The target is AGAP000670-PA from Anopheles.

Target sequence: MLRPLALLPSCILRRTTVSVSTRRNTMATDGSGTAPATTPTATDNEYSVAFVTTPDSAVATKLARQLVERKLVACVNIIPGLTSIYSWEDKINEDPEVLMMLKTRTDRVEEVIRFVRESHPYSVAEVIAMPIAAGNPPYLDWIGKTVPKRDG

Starting binder sequence: PPGHEPLPPLEFDSRNERVIVFWDKEGEDGGRKHYKYLRLVFEDPDGNSIFMETDDKDAVLRVMRQILREYPNISEDVRRVLRDAIRVIQ

Backbone model:
Amino acid sequence: MLRPLALLPSCILRRTTVSVSTRRNTMATDGSGTAPATTPTATDNEYSVAFVTTPDSAVATKLARQLVERKLVACVNIIPGLTSIYSWEDKINEDPEVLMMLKTRTDRVEEVIRFVRESHPYSVAEVIAMPIAAGNPPYLDWIGKTVPKRDG
Amino acid sequence: PPGHEPLPPLEFDSRNERVIVFWDKEGEDGGRKHYKYLRLVFEDPDGNSIFMETDDKDAVLRVMRQILREYPNISEDVRRVLRDAIRVIQ
Repeated sequence: MLRPLALLPSCILRRTTVSVSTRRNTMATDGSGTAPATTPTATDNEYSVAFVTTPDSAVATKLARQLVERKLVACVNIIPGLTSIYSWEDKINEDPEVLMMLKTRTDRVEEVIRFVRESHPYSVAEVIAMPIAAGNPPYLDWIGKTVPKRDG
Repeated sequence: PPGHEPLPPLEFDSRNERVIVFWDKEGEDGGRKHYKYLRLVFEDPDGNSIFMETDDKDAVLRVMRQILREYPNISEDVRRVLRDAIRVIQ
């Protein structure tokens, strides 16, 4: 059965969003008990680093510029000379690639992941993120000044 | 990792609108094209958006044709990408 016209909103205002969140929070307390028995401790820091792998520097530069221009990230370091080694279909592959290191607000990470997934030439893009556990305070403050908090 | 083969896009991207079409053609049987993966990204100036991933070319063609009919505020650049993508994929 083909997807009907319901894919488009009746008022043409629907936004399609695909979000993946790996963020974990440790709640400080509630009245029912606060010690998680099995949950790994995750720090829900205000800022996060993300890594994206691209096939070459041209893709990395284009994505980096778009992310910065949209104020989704404060900074992207582009690191050439990456060799990616992995097993696929019972064969070891070695691909030259480029690594992007992104710094942004944690509450914008879902939007960063979505933008990368949409814009990346790989059908399954490598984009992963983790919170920044500690950093130079004026640098972290600069990230926050540069990247607006998510509204909503 | 799966999906590590770069896909050639047809695209247009500006501050307030974009369209991106990726495809991974699997082959052809009797002139019918088969796709392993198709991606459509669309944003118009009014904030409407569509994101679609599928292996069903008829579904993505239908959506692209519907955008051309029903989204009056898209630029000629976006229209050109959609028309070119339809021509290639069908």

Every structure and verdict here reflects how a computer model sees the interface, and none is a laboratory measurement.

Q: Do Asn48Leu, Ser49Glu and Arg62Tyr together help or harm the starting binder, our baseline?

A: They harm predicted binding. None of these binder residues, two in strand 4 and one in the helix, has a steady target contact beforehand, and the candidate has no reliable placement, so contacts leave the loss unexplained.

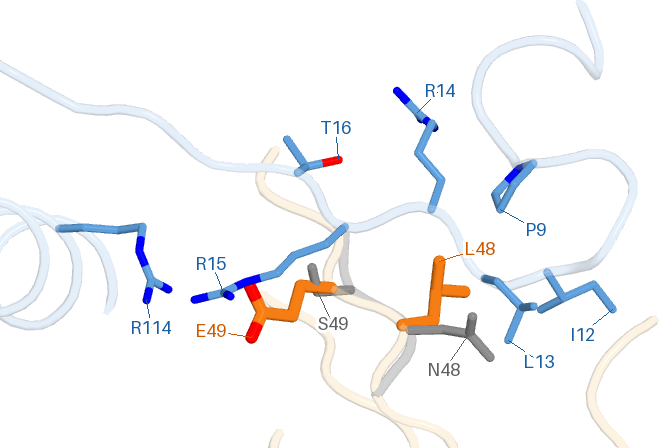
Ser49Glu and Asn48Leu are overlaid on the baseline pose near target Arg14, Arg15 and Arg114, with old side chains gray, new ones orange and target residues blue. The close-ups each come from a single predicted structure, whose polar contacts are dashed; the text follows the consensus of the predictions, so the two can differ.

Q: Is the candidate with Arg18Ser and Arg69Lys worth pursuing?

A: No, it is predicted to bind far worse, and its pose is uncertain. Despite nearby positive charges, binder Arg18 in strand 2 forms a salt bridge with target Glu118, hydrogen-bonds to Ser119 and rests against Phe115. Serine is short and uncharged, making it a likelier cause than the change at Arg69, a helix residue without steady contacts.

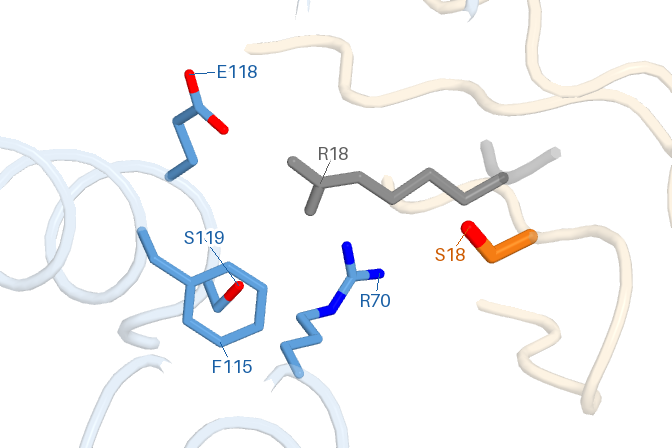
Arg18Ser appears with target Arg70, Phe115, Glu118 and Ser119.

Q: True or false: Phe22Trp with Glu53Gln changes binding very little.

A: False; predicted binding deteriorates sharply, leaving no dependable pose. In the baseline, Phe22 of strand 2 lies against target Ser119, His120 and Pro121, while Glu53 of strand 4 pairs with target Arg117. Tryptophan may be too bulky and glutamine lacks the charge, so either could be responsible.

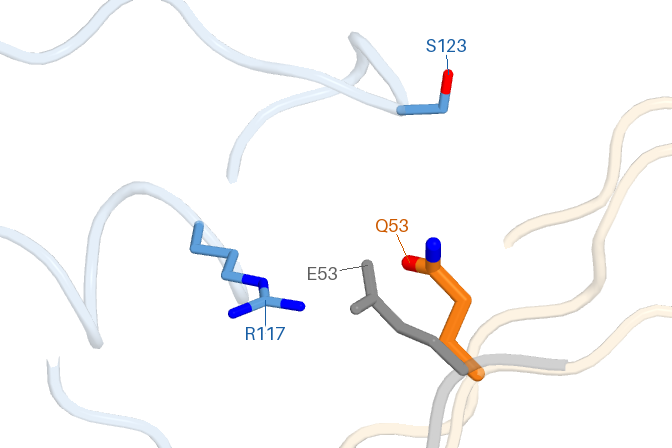
Glu53Gln is overlaid on the baseline pose beside target Arg117 and Ser123.

Q: Is binding preserved with Arg39Lys and Phe51Met?

A: No, it is predicted to fall greatly, and the model cannot place the binder with confidence. Binder Arg39, in strand 3, hydrogen-bonds to the backbone of target Arg117, Glu118, His120 and Tyr122, where a helix ends. Lysine keeps the charge but lacks the broad guanidinium group suited to such a network. Methionine also removes the ring that binder Phe51, in strand 4, sets against target Arg117 and Glu118.

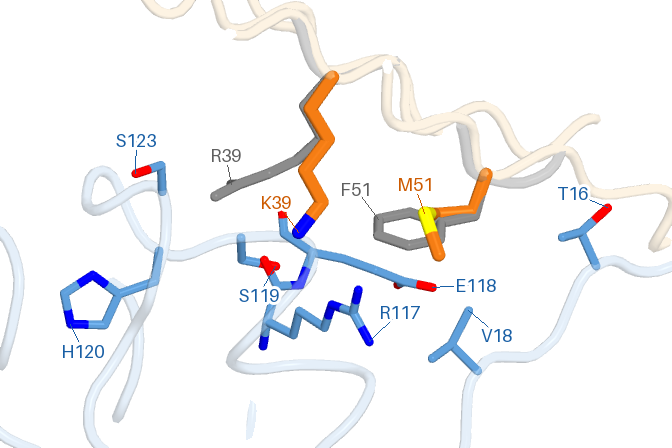
Arg39Lys and Phe51Met are overlaid on the baseline pose near target Arg117, Glu118 and His120.

Q: True or false: Tyr37Asp with Arg62Lys strengthens binding.

A: False; predicted binding is much weaker and the pose unresolved. Binder Tyr37, in strand 3, covers target Ser123, whereas Arg62 has no steady partner. Trading an aromatic surface for a small charged group is the more plausible cause, though it is not tested alone.

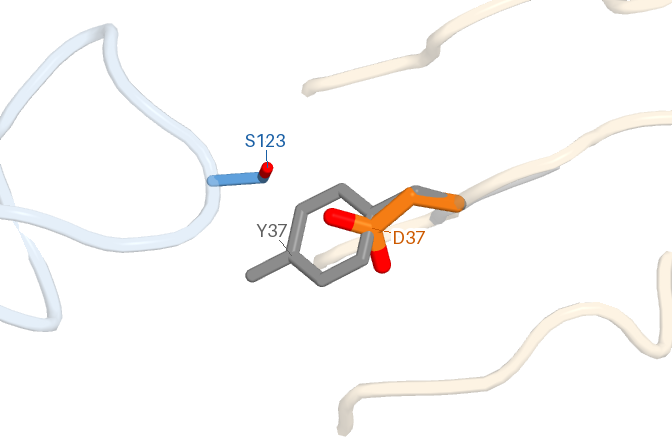
Tyr37Asp is overlaid on the baseline pose beside target Ser123.

Q: Would His4Lys and Pro6Arg be expected to raise or lower binding?

A: Raise it, most likely, and this candidate becomes the baseline. Both sit in the binder's N-terminal loop. Lys4 keeps histidine's contact with target Tyr122, adds Tyr86 and forms salt bridges with Asp95 and Glu97. Arg6 retains proline's contact with target Pro55 and exchanges Tyr122 for a salt bridge with Asp56. Binder Gly3 gains a backbone hydrogen bond to target Val124, while binder Ile20 leaves target Ser119. Long, positive side chains appear to suit this acidic, aromatic surface.

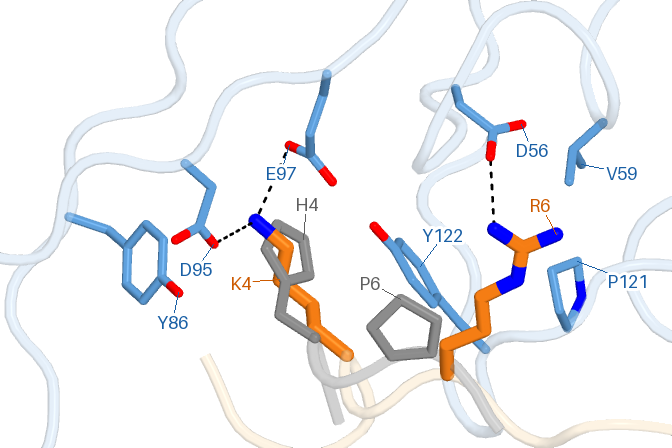
His4Lys and Pro6Arg appear with target Asp56, Tyr86, Asp95, Glu97 and Tyr122.

Q: Do Pro1Gly, Pro9Ser and Ile50Thr help or harm?

A: They help predicted binding greatly, and all are carried forward. Binder Gly1 hydrogen-bonds through its backbone to target Tyr86, which proline rested against. Position 9, in strand 1, has no steady contact either way. As the pose shifts, strand 4 loses its contact from position 50 to target Val20, along with contacts to Val18, Ser19 and Ser21. Binder Ile20 regains target Ser119, and binder Gln66 meets target Leu8. Pairing with that stretch of the target's N-terminal region seems dispensable, but the contacts do not clearly explain so large a gain.

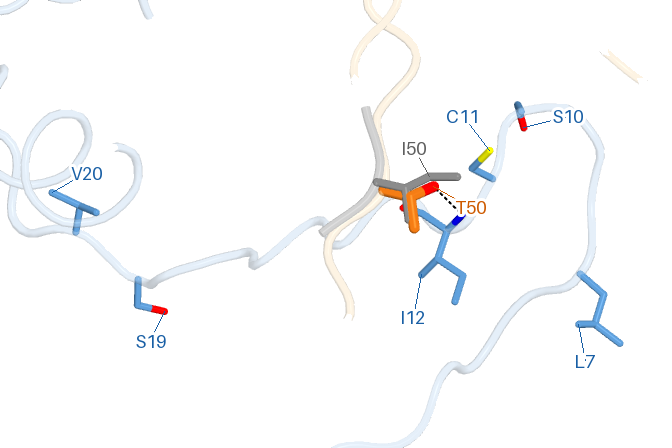
Ile50Thr appears with target Leu7, Ile12, Ser19 and Val20.

Q: Is the candidate with Gly1Trp, Pro2Met and Phe51Trp worth pursuing?

A: No, its predicted binding is far worse, without a trustworthy pose. The baseline's Gly1 and Pro2 meet target Tyr86 and Trp88, and its Phe51 meets target Arg117 and Glu118. All three replacements are larger, so crowding at either site is possible.

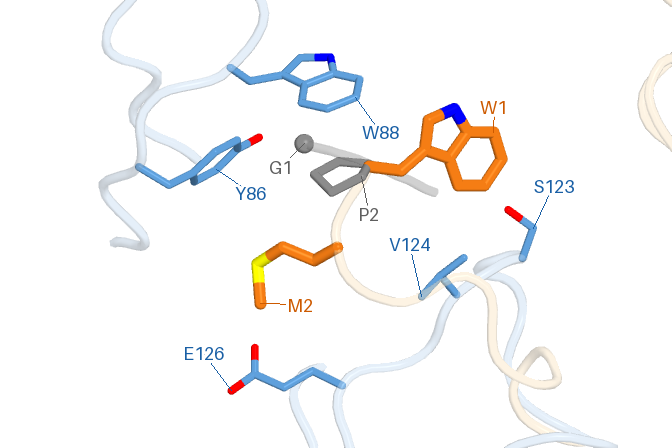
Gly1Trp and Pro2Met are overlaid on the baseline pose near target Tyr86 and Trp88.

Q: True or false: Gly47Met with Gln66Met changes binding very little.

A: False; modelled binding deteriorates. The binder's helix residue Gln66 touches target Leu7 and Leu8, but methionine holds no steady contact in the shifted pose. Position 47, in strand 4, has none before or after, although replacing glycine could strain the binder's backbone.

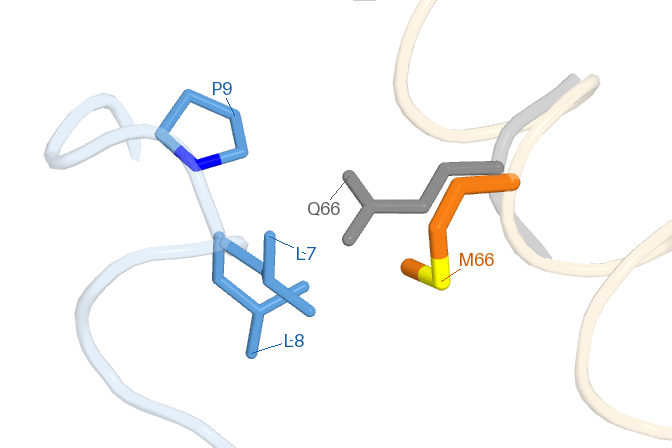
Gln66Met appears with target Leu7, Leu8 and Pro9.

Q: Is binding preserved with Lys4Arg, Arg39Tyr and Ile67Thr?

A: No, a steep drop is predicted, and the placement is unclear. Arginine keeps the charge with which binder Lys4 pairs with target Glu97, and Ile67 in the helix has no steady contact. Suspicion falls on binder Arg39, since tyrosine could hardly reproduce its hydrogen bonds to the target backbone.

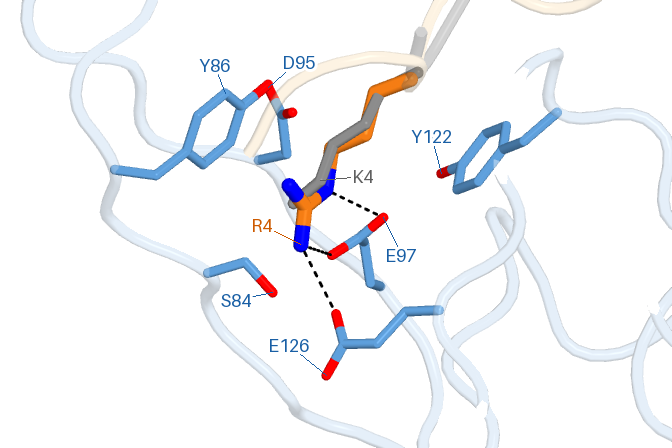
Lys4Arg appears with target Tyr86, Asp95, Glu97 and Tyr122.

Q: True or false: Ser49Arg with Thr50Val strengthens binding.

A: False; predicted binding is essentially unchanged, and the baseline stays. In a shifted pose, binder Arg49 forms a salt bridge with target Glu118 that serine lacked, while position 50 has no steady partner. Binder Arg18 and Arg39 already engage that glutamate, so another arginine may add little.

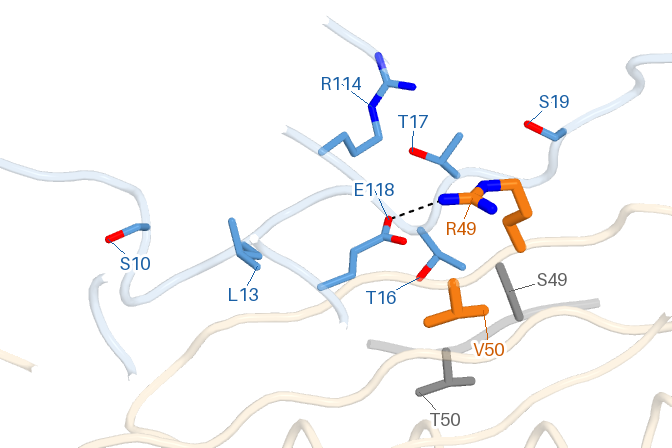
Ser49Arg and Thr50Val appear with target Thr16, Arg114 and Glu118.

Q: Would Glu5Asp and Leu7Asn be expected to raise or lower binding?

A: Lower it, and by a lot, with no convincing pose remaining. In the binder's loop, Glu5 only grazes target Pro121 and Tyr122, but Leu7 shares a backbone hydrogen bond with Pro121 and leans on Ser123. Asparagine could make the same backbone bond, so leucine's hydrophobic side chain may be what holds it in position.

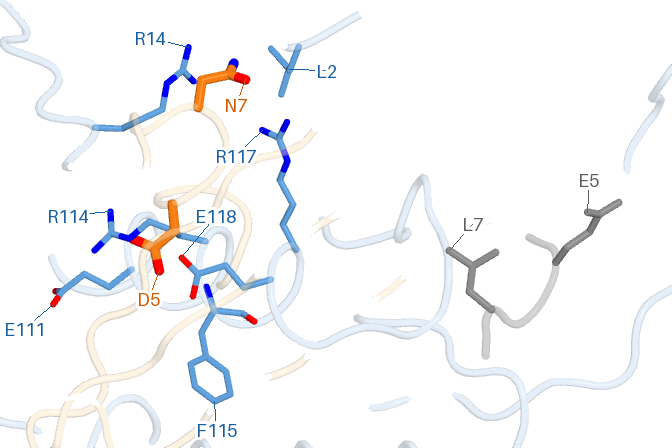
Leu7Asn and Glu5Asp are overlaid on the baseline pose, with target Arg114, Phe115, Arg117 and Glu118 drawn.

Q: Do Lys4Arg and Gln66Leu help or harm?

A: Neither, really, in the prediction, so they are not kept. Binder Arg4 retains target Tyr86, Tyr122 and Glu97 and adds a salt bridge with Glu126, while binder Leu66 loses target Leu7 and just brushes Leu8. The shifted pose also brings binder Thr50 to target Leu8 and binder Asp55 to target Arg15. Arginine seems acceptable at position 4, which points to Arg39Tyr or Ile67Thr for the earlier loss.

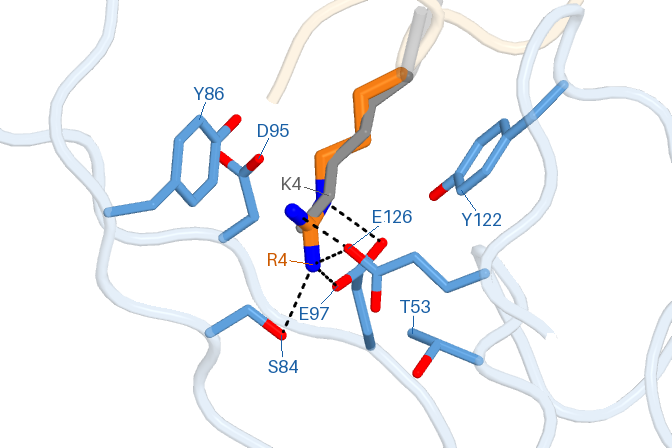
Lys4Arg appears with target Tyr86, Glu97, Tyr122 and Glu126.

Q: Is the candidate with Arg18Ser and Phe51Arg worth pursuing?

A: No, it is expected to bind far worse, and its position is undetermined. Serine again gives up binder Arg18's reach to target Phe115, Glu118 and Ser119. Replacing binder Phe51 also puts a positive charge near target Arg117, where it may be repelled.

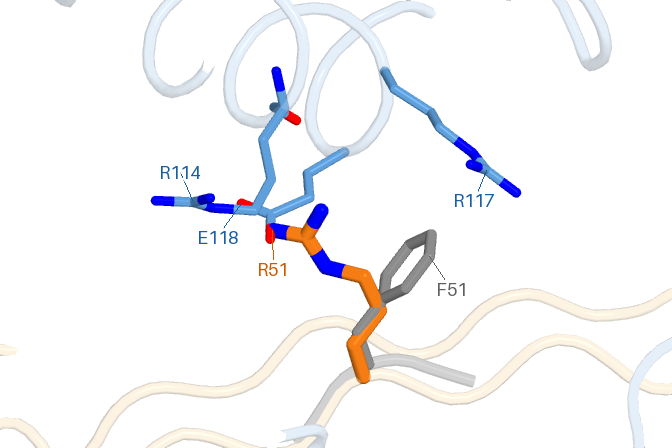
Phe51Arg is overlaid on the baseline pose near target Arg114, Arg117 and Glu118.

Q: True or false: Glu5Arg with Glu43Lys changes binding very little.

A: False; predicted binding improves, giving a new baseline. The contacts do not show why. Binder Arg5 skims target Pro121 and Tyr122 as glutamate did, position 43 in strand 3 loses its salt bridge with target Arg70, and binder Ile20 loosens from target Ser119. One possibility is reduced repulsion, since Glu43 lies near target Glu118 in the starting design.

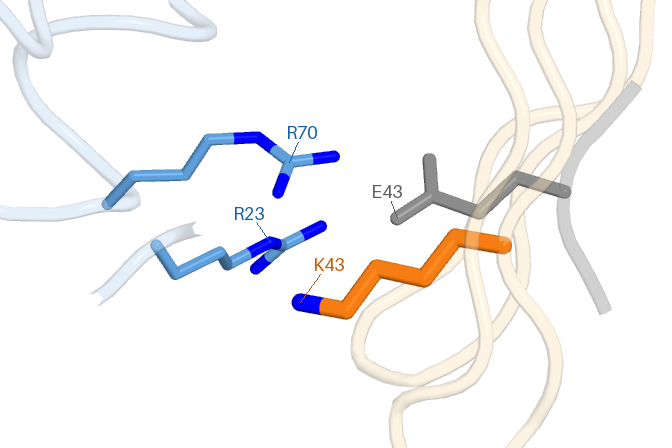
Glu43Lys appears with target Arg23 and Arg70.

Q: Is binding preserved with Gly1Pro and Arg6Val?

A: Yes, essentially, according to the model, and the baseline stands. Binder position 1 trades a backbone hydrogen bond, now to target Trp88, for contact with Tyr86. Binder Val6 rests on target Pro55, giving up arginine's Pro121 contact and Asp56 salt bridge. With the pose shifting, binder Lys4 swaps target Glu126 for Asp95. Neither Gly1 nor the charge at position 6 appears essential.

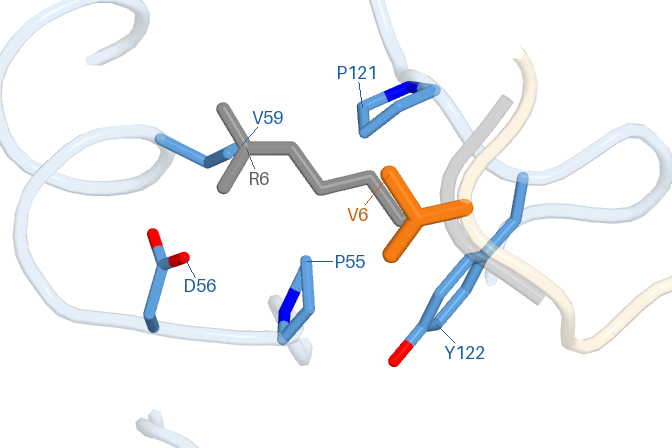
Arg6Val appears with target Pro55, Asp56 and Pro121.

Q: True or false: Ile20Val, Asn48Gly and Phe51Asn strengthen binding.

A: False; computed binding is far weaker, and no pose is credible. Binder Ile20 only lightly meets target Glu118 and Ser119, as binder Asn48 does target Arg3 and Pro4. Losing the Phe51 ring from target Arg117 and Glu118 seems more serious, although the other changes could disturb the binder's sheet.

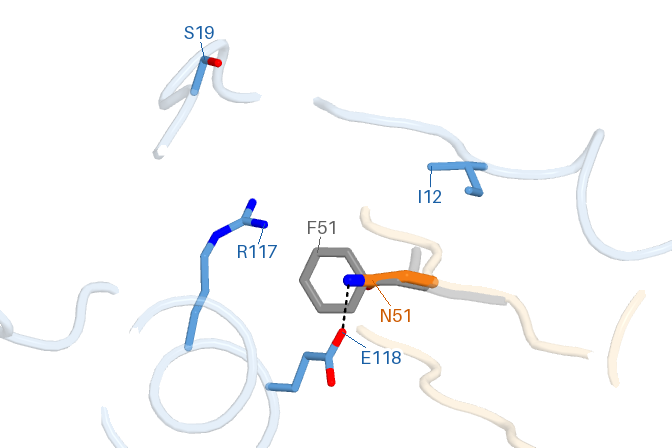
Phe51Asn appears with target Arg117 and Glu118.

Q: Would Gly3Lys and Arg6Lys be expected to raise or lower binding?

A: Neither; binding would likely stay about the same, so they are not adopted. Binder Lys3 touches target Trp88 and hydrogen-bonds to Asn93, but glycine's backbone bonds to Ser123 and Val124 disappear. Binder Lys6 keeps target Asp56 and Pro121 and adds Pro55. As the pose shifts, binder Lys4 and Leu7 gain contacts too, perhaps offsetting the lost bonds.

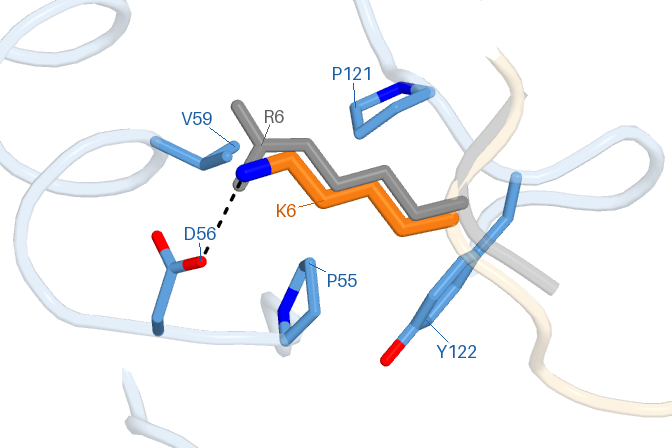
Arg6Lys appears with target Pro55, Asp56 and Pro121.

Q: Which design is best overall?

A: The one carrying Pro1Gly, His4Lys, Glu5Arg, Pro6Arg, Pro9Ser, Glu43Lys and Ile50Thr. It is predicted to bind far better than the start, with a confidently modelled interface.

Final binder sequence: GPGKRRLPSLEFDSRNERVIVFWDKEGEDGGRKHYKYLRLVFKDPDGNSTFMETDDKDAVLRVMRQILREYPNISEDVRRVLRDAIRVIQ

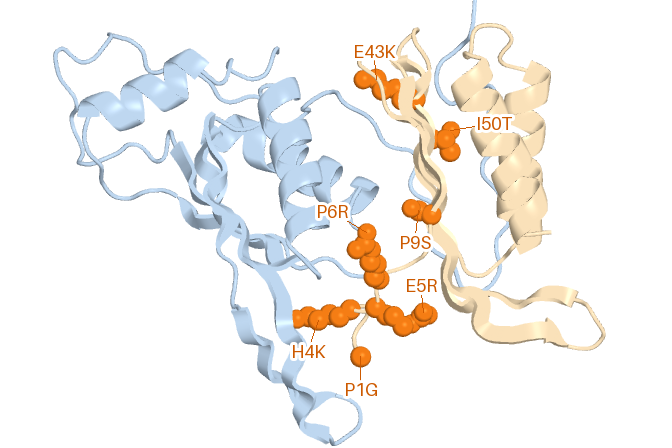
The final complex shows the target in pale blue, the binder in pale orange and the changed side chains as orange spheres.

Q: What does this target want from a binder?

A: The predictions favor a firm hold on target Phe115 through Val124. On the binder, that means arginine at 18 for target Glu118 and Ser119, arginine at 39 for the exposed backbone at the helix end, phenylalanine at 22 and 51, tyrosine at 37 and leucine at 7. Binder Glu53, Glu11 and Asp13 complement target Arg117, Lys62 and Arg70, respectively.

In the N-terminal loop, the predictions favor lysine or arginine at binder position 4, against target Tyr86, Tyr122 and Glu97. Position 6 accepts arginine, lysine or valine, and swapping the glutamates at 5 and 43 for positive residues is favored as a pair.

Avoid replacing binder Arg18, Arg39 or Phe51, since every candidate doing so is predicted to be far worse, and be wary of altering Leu7, Phe22, Tyr37 or Glu53. Because changes always come in groups, these single-position preferences remain inferences. Extra salt bridges do not guarantee better predicted binding, and contacts with the target's N-terminal region vary too much to build around.